The target is a bacterial DUF3310 domain-containing protein.

Target sequence: MLDAINPNHYKSGDMQCIDSIKASMSEEAYRGYLKGSAQKYLWRYEDKHENQSEDLKKAEWFLKKLIEEVNNAGVS

Starting nanobody (both chains are numbered sequentially): QVQLQESGGGLVQPGGSLRLSCAASGSIAGTLFLGWYRQPPGKQREWVATIDEDSDTIYADSVKGRFAISRDNAKNTVYLQMNDLKPEDTAVYYCNADDMDSNSWGQGTQVTVSS

A model of the two together, with the target as the first chain:
């Protein structure tokens, strides 16, 4: 699969876990996962004693991934 | 970046079991994703299993029901329990810590399943 999609660029050190998660589910399920993850971290940061902004950064990261998915679906 | 060291690989017969360990040099409690990948002989590295910060797990279809990933944040260690091993599970297994745009890999441990 990876060779057929990207045959000349084996980058094991650049492989992202989120890409593997995306490959494990349908597009709809993946968007739901991204949305749910962003919601989780938005709700969670209020319960922390330290590093509240870290949860907000995680929420932002998942939201950015969801934006990418929505943009890619619009292009295809 | 956290440093990762795998152990527990070896030679095992089909149907056997192995438990891989991945020791981290620092705290993994806040790490978004921890996982295992493998590189079979002559093939690209492929994903095996992921465990998130809440200990929710996702597995590649080829290992579902046979492999179990777990994390022990107090020991800064990730585990992969491999049961019912098959020759196609032969690979170098790599531990991975993936925290948004930060990505760390272990050195790998060889697992060989041969009759």

All structures and binding effects described here are predicted by computation, and none has been measured.

## Mutant 1: positions 50 and 54

In the nanobody's CDR2, Thr50 to Leu replaces a residue resting on target Cys17, and Asp54 to Tyr removes a salt bridge to target Lys40. Computed binding is about level with the starting design, which remains the reference. Leu50 touches target Ile21, and Tyr54 lies against target Lys40 and Tyr41. Binder Asp56 now pairs with Lys40, perhaps compensating for the lost charge.

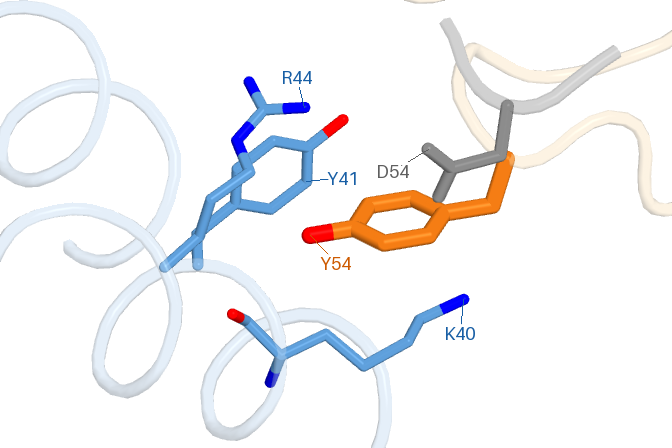
Asp54 to Tyr, with the old side chain gray, the new one orange, and target Lys40, Tyr41 and Arg44 blue. These views use one predicted model apiece and draw its polar contacts as dashes; some don't hold up in repeat predictions, and the text doesn't count them.

## Mutant 2: positions 30 and 33

Gly30 to Leu and Phe33 to Tyr both alter CDR1. The glycine's backbone hydrogen-bonds to target Lys58, while the phenylalanine sits among target Cys17, Ile18, Ile21, Trp61 and Phe62. The pair is predicted to be neutral and is not kept. Leu30 touches target Glu54. The new tyrosine loses Trp61 and Phe62 but hydrogen-bonds to the target's own Tyr33, possibly an even trade.

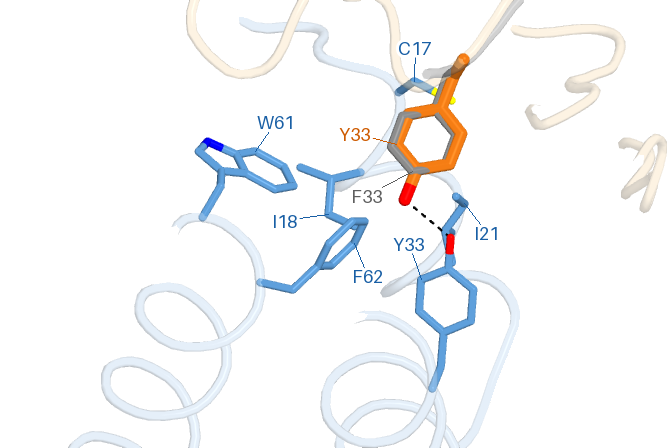
Phe33 to Tyr among target Cys17, Ile18, Ile21, Tyr33, Trp61 and Phe62.

## Mutant 3: positions 33 and 54

Phe33 to Thr takes the ring out of that hydrophobic patch, and Asp54 to Asn removes the charge facing target Lys40. This mutant is less likely to bind, by the model, and is dropped. It yields no reliable pose. Threonine is probably too small for the patch, though the replacements are not tested separately.

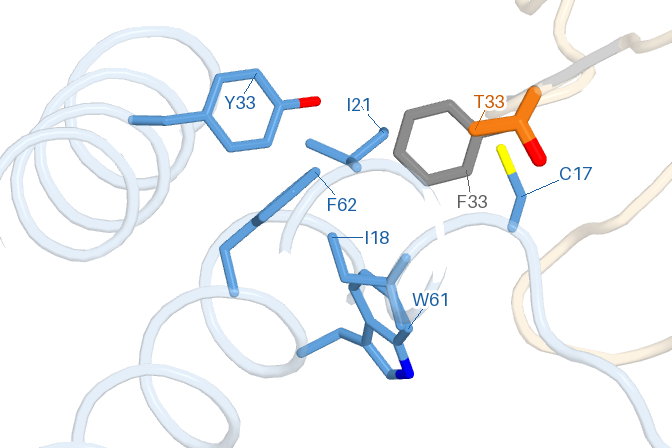
Phe33 to Thr, overlaid on the reference pose near target Ile18, Ile21, Trp61 and Phe62.

## Mutant 4: position 30

Gly30 to Leu now comes alone, at the residue whose backbone bonds to target Lys58. Computed binding hardly moves, so the reference stands. The bond survives, plausibly because it needs no particular side chain.

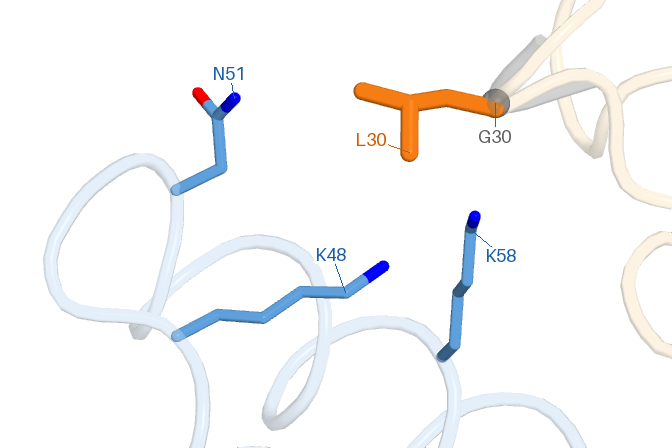
Gly30 to Leu beside target Lys48, Asn51 and Lys58.

## Mutant 5: position 100

Met100 to Ile changes a CDR3 residue lying against target Lys58 and Trp61. The replacement is predicted to be neutral and is left behind. Isoleucine keeps those neighbors and adds target Lys57, suggesting that either greasy side chain suits the ring and the lysines' hydrocarbon stems.

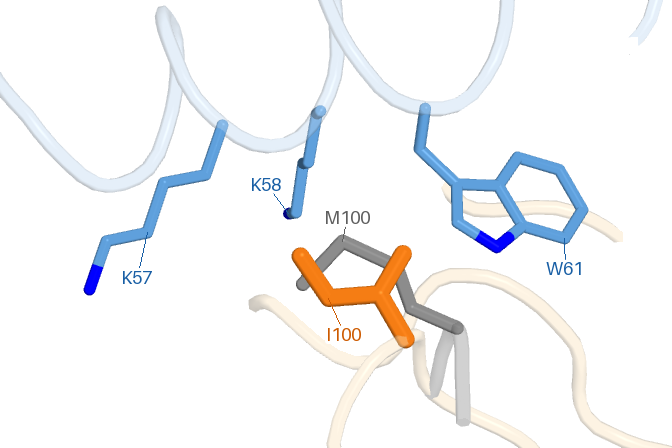
Met100 to Ile with target Lys57, Lys58 and Trp61.

## Mutant 6: position 54

Asp54 to Gly removes the side chain paired with target Lys40. This is expected neither to help nor to hurt, and Asp54 stays. Glycine makes no lasting contact, so the salt bridge appears dispensable. That also points toward Phe33 to Thr as the problem in mutant 3.

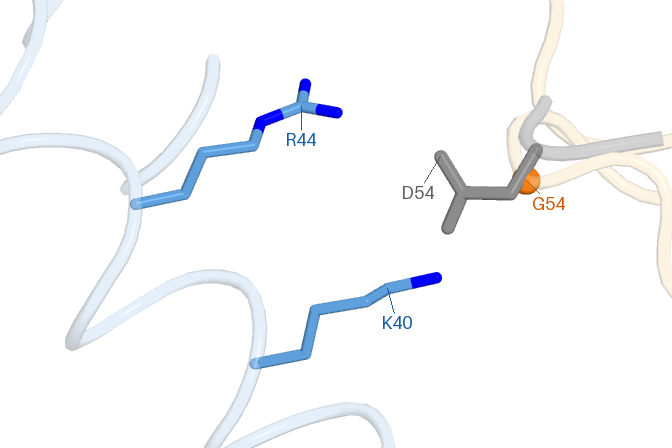
Asp54 to Gly near target Lys40 and Arg44.

## Mutant 7: position 31

Thr31 to Ile alters a CDR1 residue with no consistent target contact. Computed binding goes up, and this mutant becomes the reference. Ile31 has no consistent contact either, although binder Asp101 and Asn103 now engage target Gln16. An indirect effect on loop shape is possible, but the contacts do not explain the gain.

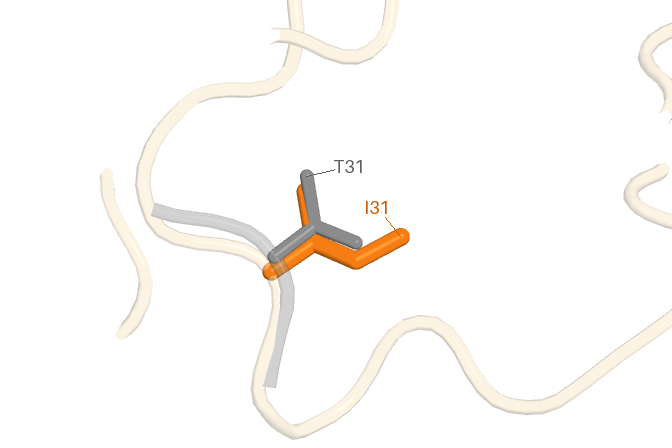
Thr31 to Ile, with no target residue near enough to draw.

## Mutant 8: positions 30, 100, 101 and 103

Gly30 to Glu comes with Met100 to Phe, Asp101 to Thr and Asn103 to Met in CDR3. In the reference, Gly30 bonds to target Lys58 and Met100 touches Lys58 and Trp61. Asp101 meets target Gln16 and Trp61 and pairs with Lys65, while Asn103 hydrogen-bonds to Gln16 and the Met15 backbone.

The set is predicted to be deleterious and is discarded. Glu30 adds a salt bridge to target Lys48 and Phe100 keeps the methionine's partners, but Thr101 disengages and Met103 merely rests on Gln16. The binder's framework also loses touch with target Met15. The missing polar contacts may outweigh the new bridge.

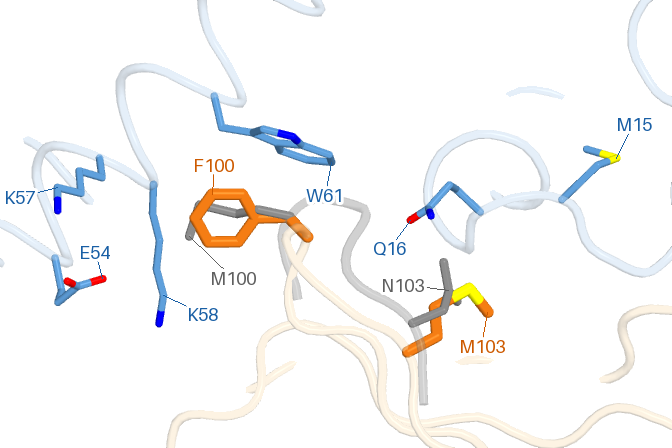
Met100 to Phe and Asn103 to Met, with target Met15, Gln16, Lys58 and Trp61.

## Mutant 9: positions 32, 53, 99 and 101

The replacements are Leu32 to Phe, Glu53 to Phe, Asp99 to Tyr and Asp101 to Tyr. Leu32 nestles among target Tyr41, Lys58, Trp61 and Phe62. Glu53 hydrogen-bonds to Tyr41 and forms salt bridges with target Arg44 and Lys58. Asp99 sits near the like-charged target Glu54, and Asp101 pairs with target Lys65.

Computed binding goes down sharply, and the reference holds. The model cannot place this binder confidently. Crowding by the rings and lost salt bridges are both plausible causes.

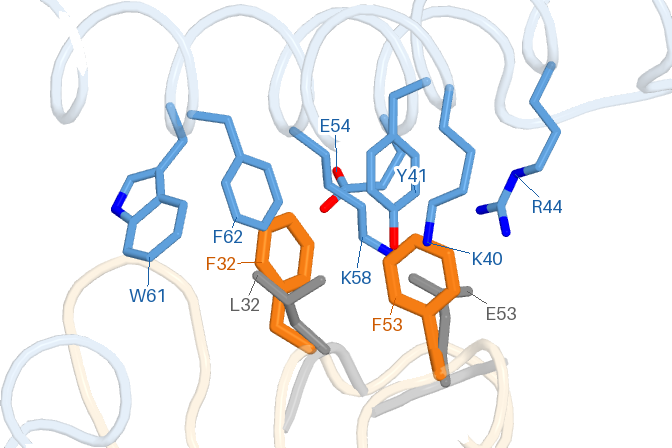
Glu53 to Phe and Leu32 to Phe, overlaid on the reference pose near target Tyr41, Arg44, Lys58 and Trp61.

## Mutant 10: position 101

Asp101 to Trp singles out the residue contacting target Gln16, Trp61 and Lys65. It is expected to hurt and is not adopted. The pose shifts, Trp101 only grazes target Lys57, and binder Asn103 loses its bond to Gln16. A small acid seems to suit this spot better than a bulky ring.

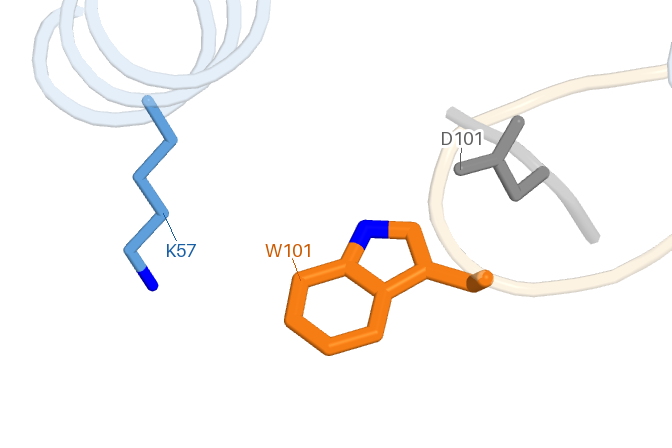
Asp101 to Trp near target Lys57, with the old binder overlaid on the new pose.

## Mutant 11: positions 54 and 58

In CDR2, Asp54 to Phe removes the bridge to target Lys40, and Ile58 to Leu reshapes a side chain touching target Ile21. The mutant is far more likely to bind, by the model, and takes over as the reference.

Phe54 lies against target Lys40, Tyr41 and Arg44, while Leu58 reaches target Met25 and Tyr33 as well as Ile21. Broader hydrophobic burial is the likely reason. The credit cannot be divided, and a similar ring at 54 brought no net predicted gain in mutant 1.

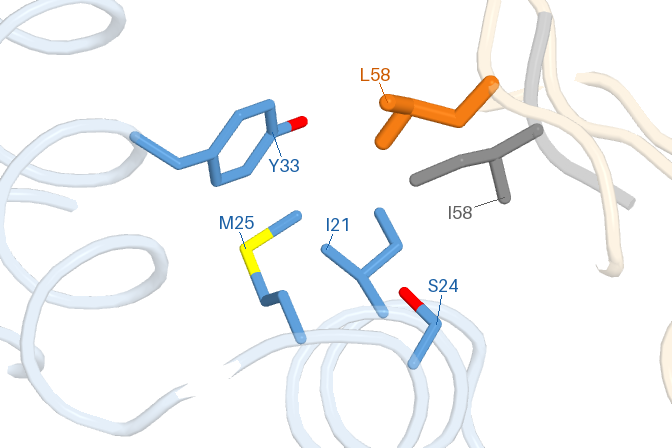
Ile58 to Leu with target Ile21, Ser24, Met25 and Tyr33.

## Mutant 12: positions 29, 50, 98 and 99

This mutant combines Ala29 to Glu, Thr50 to Met, Asp98 to Gln and Asp99 to Gly. Ala29 and Asp99 have no stable partners here. Thr50 and Asp98 touch target Cys17, with Asp98 also bonding to its backbone. The combination is predicted to be beneficial and becomes the reference.

Gln98 hydrogen-bonds to target Gln16 and the backbones of Cys17 and Ile18. Met50 spans Cys17 and target Ile21, Glu29 touches target Glu54, and Gly99 stays free. The longer side chains at 50 and 98 may fit this helix better, although neither is tested alone.

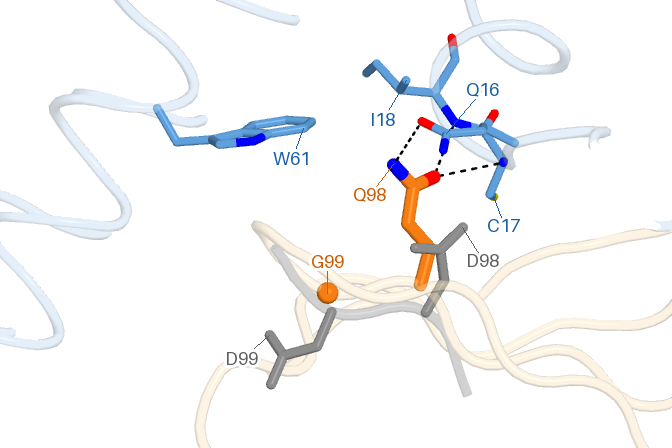
Asp98 to Gln and Asp99 to Gly near target Gln16, Cys17, Ile18 and Trp61.

## Mutant 13: position 29

Glu29 to Arg reverses the charge of a CDR1 residue touching target Glu54. Computed binding is essentially unchanged, so Glu29 remains. Arginine does form a salt bridge with Glu54, but it may be too exposed to water to matter.

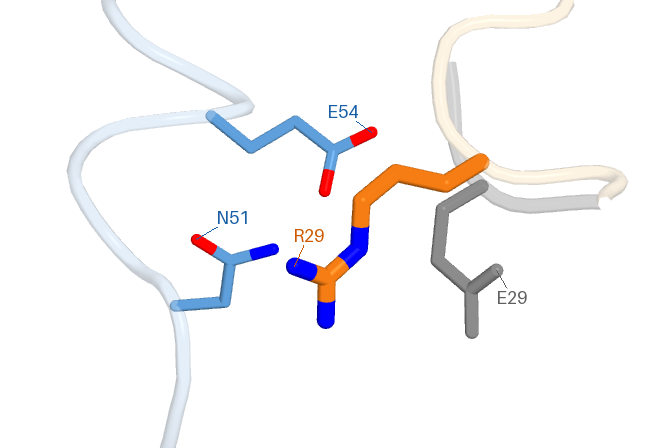
Glu29 to Arg beside target Asn51 and Glu54.

## Mutant 14: positions 31 and 33

Ile31 to Val trims a residue that brushes target Lys58, and Phe33 to Asp puts a charge in the patch around target Ile18 and Trp61. The pair is expected to hurt badly and is set aside. Val31 still brushes Lys58, whereas Asp33 exchanges all the ring's packing for a hydrogen bond to target Tyr33. Emptying that patch and burying a charge probably account for most of the loss.

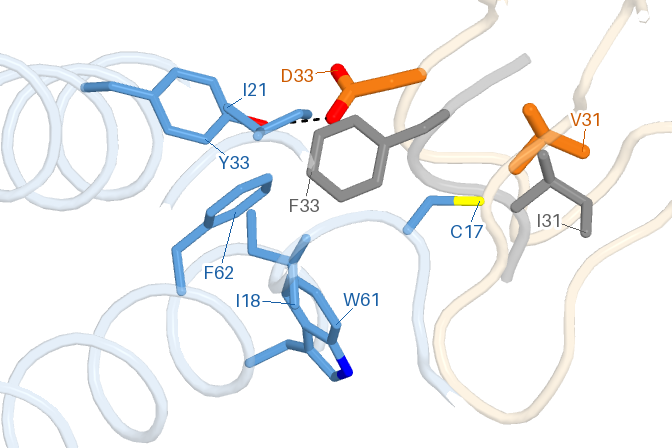
Phe33 to Asp and Ile31 to Val, with target Ile18, Ile21, Tyr33, Trp61 and Phe62.

## Mutant 15: positions 32, 52, 53 and 98

Leu32 to Tyr enlarges the residue among the target's aromatic rings. Asp52 to Glu lengthens a partner of target Lys40, Glu53 to Leu removes the bridges to target Arg44 and Lys58, and Gln98 to Arg replaces the amide bonded to target Gln16, Cys17 and Ile18.

By the model, binding is much less likely, and the reference is retained. No trustworthy pose emerges. As in mutant 9, a ring at 32 accompanies the loss of Glu53, so either could be responsible, as could the other replacements.

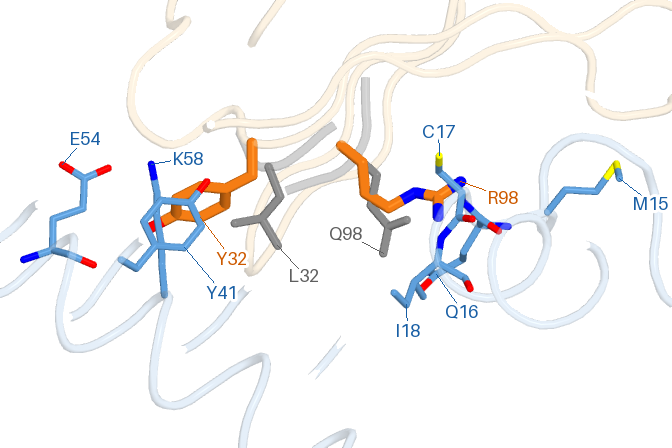
Gln98 to Arg and Leu32 to Tyr, overlaid on the reference pose near target Gln16, Cys17, Tyr41 and Lys58.

## Mutant 16: positions 29, 30, 53 and 103

Glu29 to Asp and Gly30 to Phe change residues contacting target Glu54. Glu53 to Tyr replaces the acid facing target Tyr41, Arg44 and Lys58, and Asn103 to Asp alters a partner of the target's Met15 backbone. Computed binding goes down steeply, and none is carried forward.

Asp29 bonds to target Asn51 and Lys58, Phe30 rests on Glu54, and Asp103 switches to target Gln16. Tyr53 holds only Arg44, through packing and a hydrogen bond, and binder Asp52 loses target Lys40. The broken salt bridges are a likely cause.

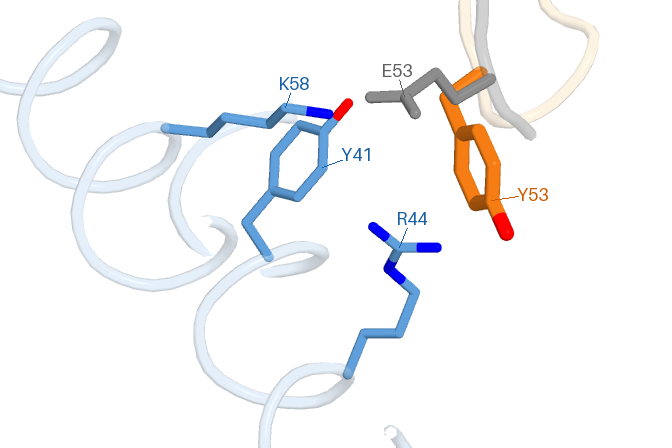
Glu53 to Tyr with target Tyr41, Arg44 and Lys58.

## What the predictions favor

Mutant 12 is the best design overall, with a confidently modelled interface and far better predicted binding than the start. It carries Ala29 to Glu, Thr31 to Ile, Thr50 to Met, Asp54 to Phe, Ile58 to Leu, Asp98 to Gln and Asp99 to Gly.

Final sequence: QVQLQESGGGLVQPGGSLRLSCAASGSIEGILFLGWYRQPPGKQREWVAMIDEFSDTLYADSVKGRFAISRDNAKNTVYLQMNDLKPEDTAVYYCNAQGMDSNSWGQGTQVTVSS

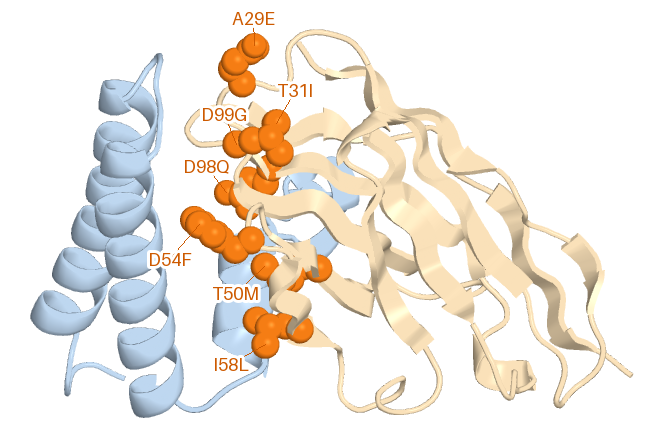
The final complex, with the target pale blue, the binder pale orange and the changed side chains as orange spheres.

The predictions favor a hydrophobic center, with binder Leu32 and an aromatic ring at 33 against the surface around target Ile18, Trp61 and Phe62. Met50, Phe54 and Leu58 extend the packing, and position 100 accepts methionine or isoleucine. Isoleucine is preferred to threonine at 31, for unclear reasons.

Around that center, the favored design has Glu53 between target Arg44 and Lys58, Asp52 and Asp56 at target Lys40, and amides at 98 and 103 bonding to the target backbone. Binder positions 29 and 30 look tolerant.

The model argues against tryptophan at 101 and, from combined replacements only, against a small polar or charged residue at 33, a ring at 32, or giving up the acid at 53.